Client: The target is the cell filamentation protein Fic from Pseudomonadota, possibly just one domain of it: MVRATGETAQWTLGKITAVRELVEHTAAYVRRVAPKQYSRELIDLIFVQPYCRIENVVEAGIAKRQTASTYLHTLVNAGVLREKPIGLNKLFLNSRFLTVLTQESNQFKKFGAVANVRARRGK

The starting minibinder is: SRRRRRLRRYIAVAIHAAEEARAEGDDDLAFFAMDLVIEFLRRRLRRGDDDDDDEKMRAVLEEVEDLRRRLRNGEMGREEVVRAFRRALARLLQ

Predicted structure:
Amino acid sequence: MVRATGETAQWTLGKITAVRELVEHTAAYVRRVAPKQYSRELIDLIFVQPYCRIENVVEAGIAKRQTASTYLHTLVNAGVLREKPIGLNKLFLNSRFLTVLTQESNQFKKFGAVANVRARRGK
Amino acid sequence: SRRRRRLRRYIAVAIHAAEEARAEGDDDLAFFAMDLVIEFLRRRLRRGDDDDDDEKMRAVLEEVEDLRRRLRNGEMGREEVVRAFRRALARLLQ
Repeated sequence: MVRATGETAQWTLGKITAVRELVEHTAAYVRRVAPKQYSRELIDLIFVQPYCRIENVVEAGIAKRQTASTYLHTLVNAGVLREKPIGLNKLFLNSRFLTVLTQESNQFKKFGAVANVRARRGK
Repeated sequence: SRRRRRLRRYIAVAIHAAEEARAEGDDDLAFFAMDLVIEFLRRRLRRGDDDDDDEKMRAVLEEVEDLRRRLRNGEMGREEVVRAFRRALARLLQ
């Protein structure tokens, strides 16, 4: 009886923990690969929900439109977001966050696989 | 029950995106919400594990695909599509 309730609470805690771990992993990665565009506020924004638009960055007071666009495209280039040019506008998908929210597993694919330009050249 | 929790979480994300699409006047977000459900249901139906749930999932999948097409073709407005989308998803939770 208590185990059924405890299992629900444990499952919910597992997801919260997984999201927190993903936030910190993403923050550490962006700080490393795009320090000029990094801010905690930007990282927190892309984890409010698994999608955002340039307007969301502007409305959050993080940057004006042109800079906000640069920030989000920098995160796309770094592999943190995926740009979805659906219809007339663009949506920026945080695919790892969506995966953690929807899959049963609490695991996520780490950043920093040796797929950067230097690793390719060093082959 | 664990399957139902995963389904409920997926639906929650999709509904949140659809409601934001209504509030912001953003058809692209509505398409995104519908695509989340379409991809999820197609994946589940390819496994072919559950008889009764499969028929309901197939019916909802076809309905959401139709809503998506109608929104793209201008046959339905965003608010009408989102309302019908939510209604279809509610049937998955019954």

Consultant: Every structure and every effect on binding discussed here is a computed prediction, not a measurement.

Client: The first round is R2->H/E20->M/E24->H on the binder. What happens?

Consultant: Predicted affinity is essentially unchanged. These swaps in the binder's first helix replace charged side chains with mostly neutral ones. Neither the start nor the variant can be placed reliably on the target, so there are no trustworthy contacts to compare. The starting sequence remains the working design.

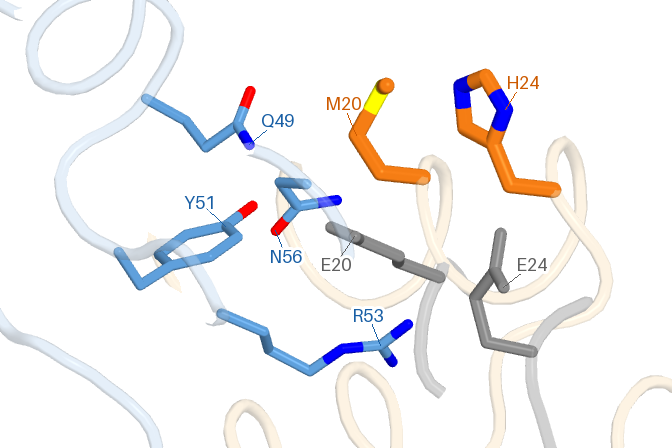
Binder swaps E20->M/E24->H with target Q49, Y51, R53 and N56, showing old side chains in gray, new ones in orange and target residues in blue. In every panel, a dashed line is a polar contact in that particular model; the description keeps to bonds found in a majority of the models.

Client: What about R2->A alone?

Consultant: It leaves predicted affinity about level. Alanine removes a long, positive side chain near the beginning of the first helix, but the binder's placement is as uncertain as before. The swap is not kept.

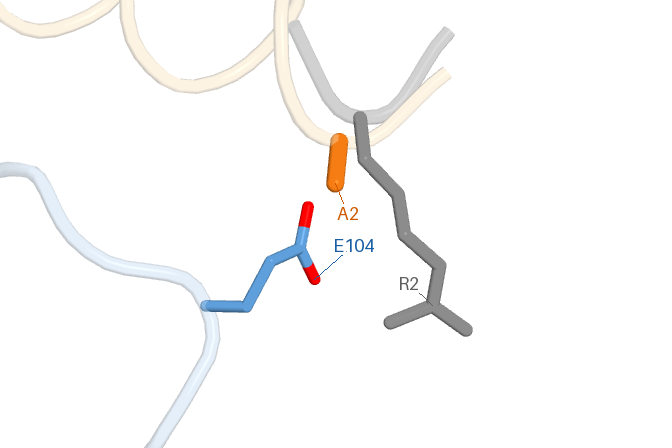
R2->A near target E104, with the old binder laid onto the new pose.

Client: And E24->Y/D28->I/F31->W?

Consultant: Predicted affinity is lower. Acidic residues in the first and second helices give way to an aromatic and a branched hydrophobic one, and the ring at 31 grows. Greasy side chains generally help when they have a matching surface to cover, and no dependable fit appears here. I can't pin the loss on any one swap, and all are dropped.

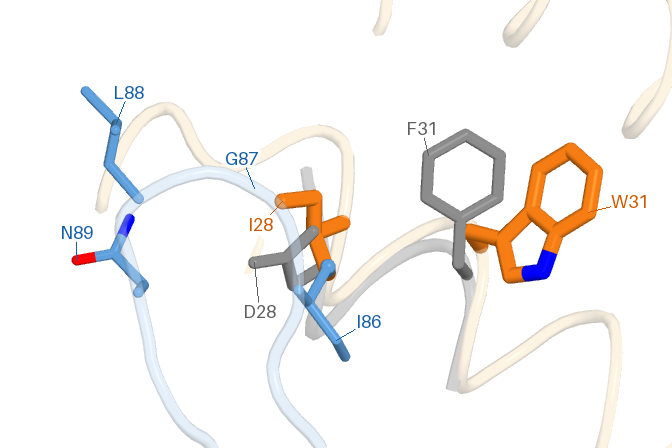
D28->I/F31->W beside target I86, G87, L88 and N89.

Client: How does R2->H do by itself?

Consultant: There is no real change in predicted affinity. Histidine is shorter than arginine and usually uncharged, yet the binder still has no settled position on the target. The working design keeps R2.

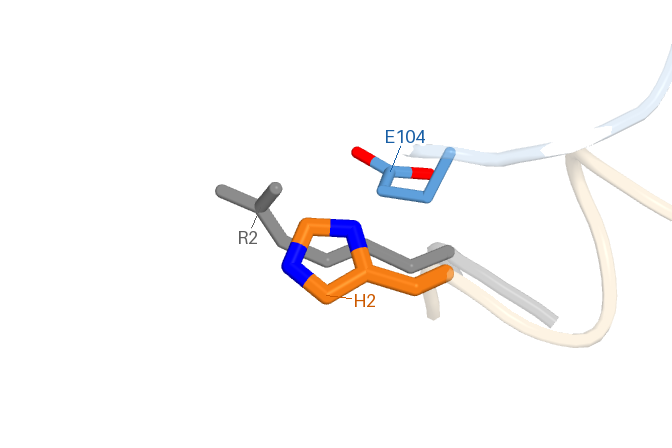
R2->H and target E104, with the old binder superimposed on the new pose.

Client: What does H16->K do?

Consultant: Predicted affinity stays about where it was. Lysine adds a flexible positive charge to the first helix, but with the docking unresolved before and after, I can't name a partner for it. H16 stays.

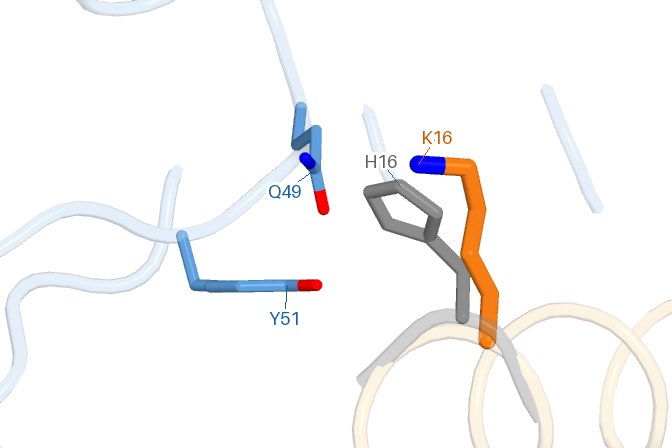
H16->K alongside target Q49 and Y51.

Client: And reversing a charge with R2->E?

Consultant: The two versions are roughly tied in predicted affinity. An acid near a helix's N-terminus often suits the helix dipole, but any such benefit fails to produce a reliable complex. The swap is set aside.

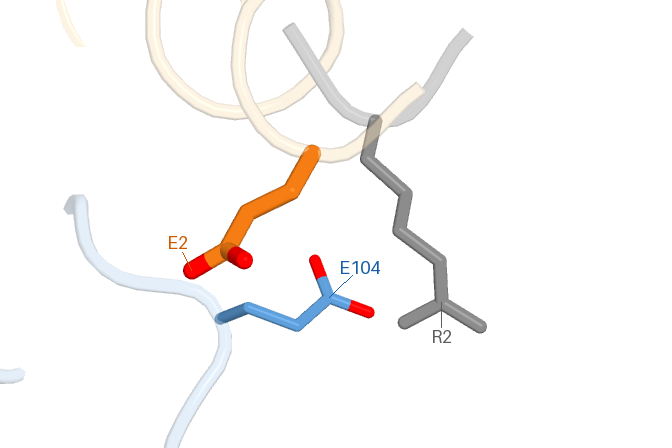
R2->E near target E104, with the old binder overlaid on the new pose.

Client: What comes of Y10->V/F31->Y/F32->Y?

Consultant: Predicted affinity hardly moves. The first helix loses an aromatic ring, while neighboring rings in the second helix each gain a hydroxyl. The placement remains uncertain, so this says little about what those positions would prefer in a docked binder. None is carried forward.

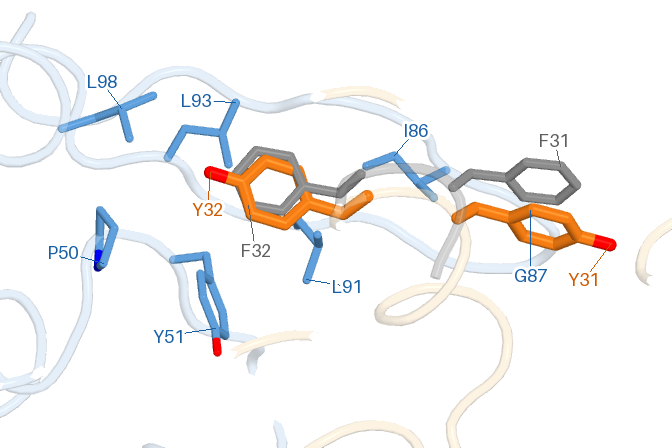
F31->Y/F32->Y with target P50, Y51, I86, G87, L91, L93 and L98.

Client: How about R9->W?

Consultant: That gives lower predicted affinity. A flexible, charged side chain in the first helix becomes a bulky, rigid ring. Losing the charge or adding the bulk could be responsible, but neither version offers dependable contacts to decide between them. R9 is retained.

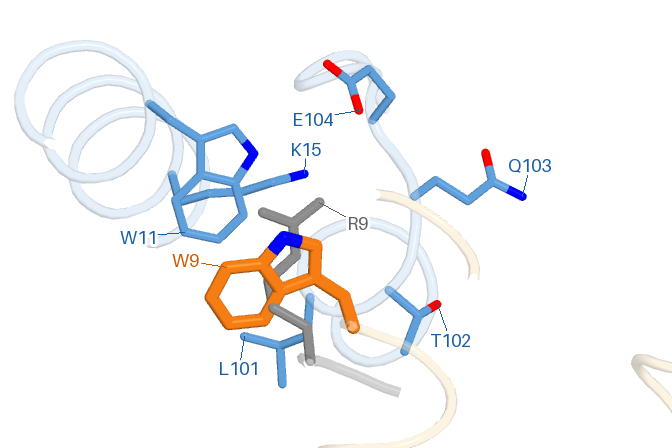
R9->W with target W11, K15, L101, T102, Q103 and E104.

Client: What about H16->T/E20->N/L29->F?

Consultant: Predicted affinity comes out lower. The first helix gets smaller polar residues, including a threonine and an asparagine that both favor helices only weakly, and the second gets a larger hydrophobic one. With no credible docking on either side of the comparison, the cause stays open. The working design is still the start.

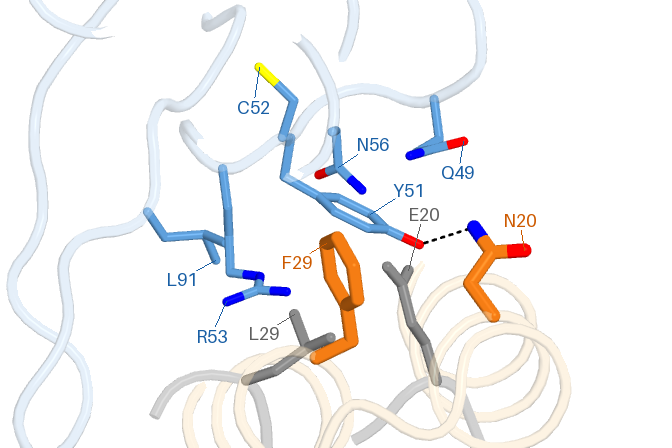
E20->N/L29->F near target Q49, Y51, C52, R53, N56 and L91.

Client: And R2->K?

Consultant: It makes no appreciable difference to predicted affinity, and it isn't kept. Lysine preserves the positive charge, and the pose remains undetermined. Keeping, removing and reversing the charge here have all given much the same result.

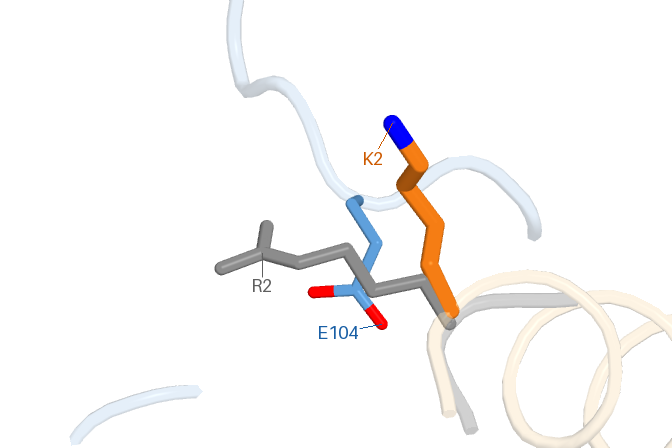
R2->K beside target E104, with the old binder laid over the new pose.

Client: What happens with R6->E/F31->L/R87->A?

Consultant: Predicted affinity is far higher, and the binder now has a well-defined place on the target. In the first helix, E6 lies against target T102, Q103 and E104 and hydrogen-bonds to the backbone of E104. In the second, L31 rests against target I86, a natural pairing of aliphatic side chains. A87, in the fourth helix, makes no lasting contact with the target.

A carboxylate can accept a hydrogen bond from a backbone NH, which arginine's side chain cannot, so E6 may help anchor the helix. The swaps arrive together, though, and this round cannot divide the credit. All three enter the working design.

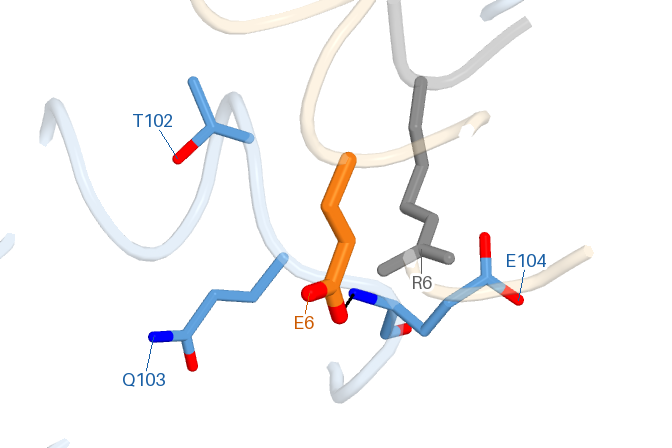
R6->E with target T102, Q103 and E104.

Client: What if that leucine is changed back, L31->F?

Consultant: Predicted affinity is lower. Both residues touch target I86, so the list of partners doesn't explain the difference. My inference is that leucine fits against it better than a flat, rigid ring does. This isolates a benefit from L31, which stays. The binder still docks with F31, suggesting that R6->E, R87->A or both also matter.

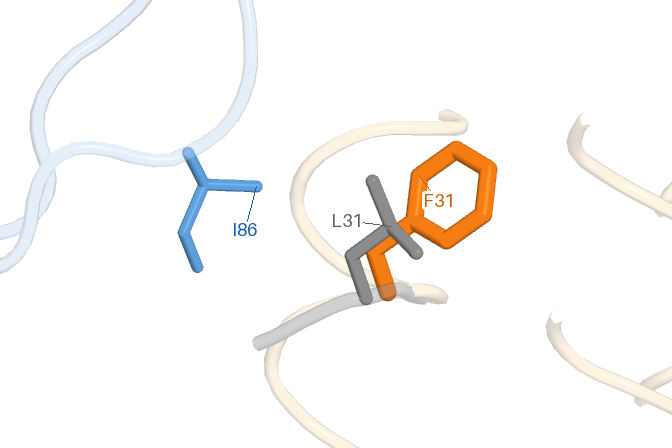
L31->F next to target I86.

Client: How does E24->K/M76->L/L92->V fare?

Consultant: This set has higher predicted affinity. E24 in the first helix had no persistent target contact, and K24 only grazes target N56. Position 76, in a loop, and position 92, in the fourth helix, make no regular contact before or after. So slight a touch hardly explains the gain, which might instead involve overall charge or the binder's own packing. The swaps join the working design as a group.

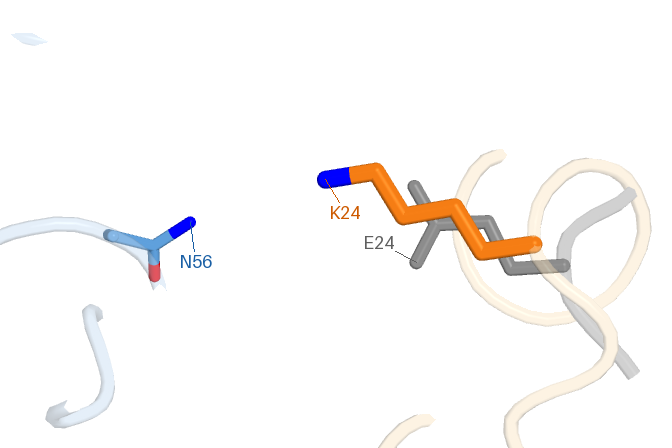
E24->K near target N56.

Client: And L31->F in this new background?

Consultant: Now predicted affinity is far lower. L31 sits snugly against target I86, whereas F31 only brushes it. Elsewhere, binder R9 picks up a contact with target W11, which may signal a shifted binder and evidently doesn't compensate. Both comparisons suggest that leucine's shape suits this spot better than phenylalanine's, so L31 remains.

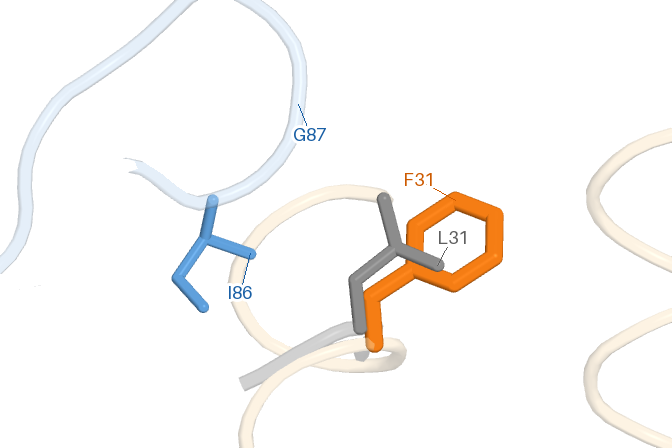
L31->F beside target I86 and G87.

Client: What does Y10->M do?

Consultant: With methionine, predicted affinity is higher. Old and new side chains both lie against target L98 and T102, but binder R9 gains a hydrogen bond to the backbone of target Q103. Methionine is slimmer and more flexible than tyrosine, so it may preserve the hydrophobic contact while letting the first helix settle into a better position. M10 goes into the working design.

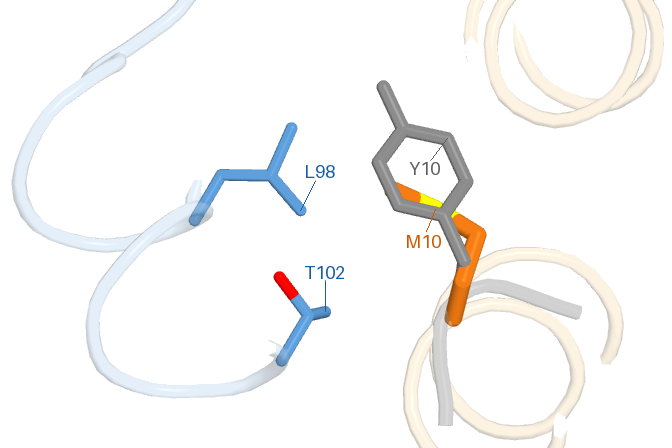
Y10->M with target L98 and T102.

Client: What about R2->Y?

Consultant: Predicted affinity is about the same. Arginine and tyrosine each lean against target E104. R2 makes no salt bridge there, which may be why its charge is dispensable. The working design keeps R2.

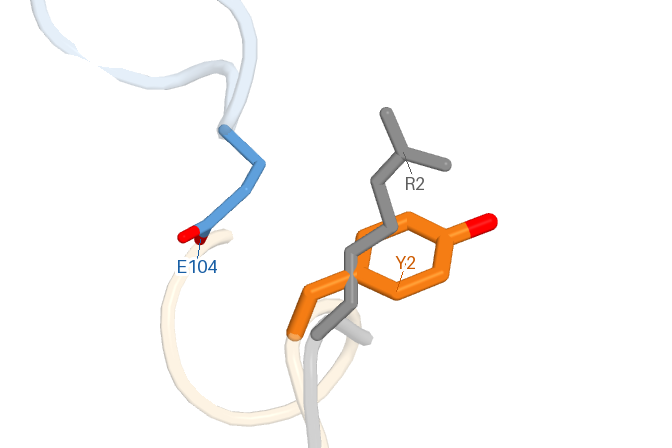
R2->Y next to target E104.

Client: And D26->E/L29->R/F32->M?

Consultant: Predicted affinity is far lower, and the binder can no longer be placed reliably. Beforehand, D26 in the loop between the first two helices forms a salt bridge with target R53. In the second helix, L29 contacts target Y51 and L91, while F32 nestles among Y51, I86, L91 and L93.

Glutamate keeps the charge but changes its reach, arginine brings a charge to a hydrophobic patch, and methionine gives up a broad ring. Any of these could disrupt the interface, and the round doesn't separate them. All are discarded.

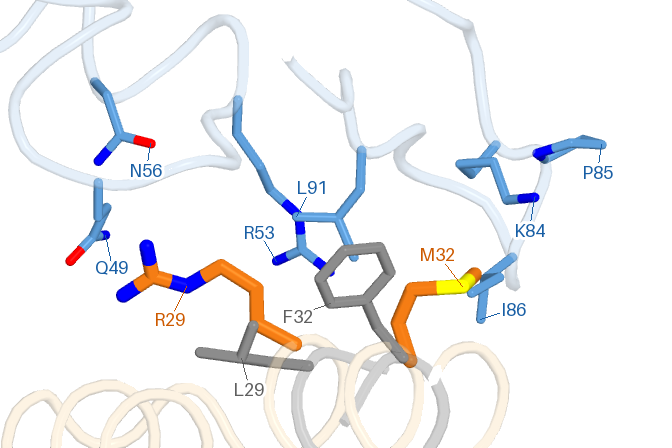
L29->R/F32->M with target Q49, R53, N56, K84, P85, I86 and L91, with the variant laid onto the earlier design's pose.

Client: Which design is best overall?

Consultant: The working design, carrying R6->E/Y10->M/E24->K/F31->L/M76->L/R87->A/L92->V. Its predicted affinity is far higher than the start's, and its interface is modelled with confidence. The sequence is: SRRRRELRRMIAVAIHAAEEARAKGDDDLALFAMDLVIEFLRRRLRRGDDDDDDEKMRAVLEEVEDLRRRLRNGELGREEVVRAFRAALARVLQ

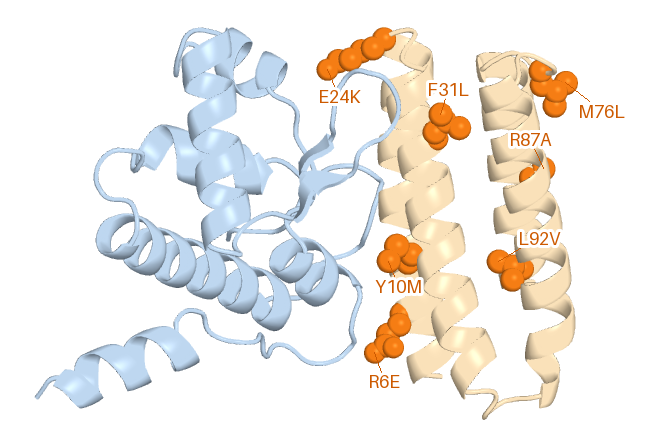
The whole final complex, with the target in pale blue, the binder in pale orange and side chains that differ from the start as orange spheres.

Client: So what does this target want from a binder?

Consultant: The predictions favor a hydrophobic center with polar contacts around it. From the binder's second helix, L29 and F32 cover the patch formed by target Y51, I86, L91 and L93, while L31 and D28 meet I86. From the first helix, M10 lies against target L98 and T102, V13 against L98, and A17 against Y51. Single swaps support leucine at 31 and methionine at 10 over the aromatic residues they replace.

On one side, binder E20 hydrogen-bonds to target Q49 and Y51, and an acid at 26 pairs with target R53. On the other, binder R5 and R9 form salt bridges with target E104, while R9 and E6 hydrogen-bond to the target backbone at Q103 and E104 respectively. E6 also sits near E104's like charge, which the arginines may offset. Most of these preferences rest on modelled contacts rather than isolated swaps.

Position 2 appears tolerant, and the gain from changing 24, 76 and 92 remains unexplained. The predictions argue against phenylalanine at 31, against the combined D26->E/L29->R/F32->M change and, on weaker evidence from an undocked binder, against tryptophan at 9. They favor side chains shaped to the target's hydrophobic surface over ones that are simply larger.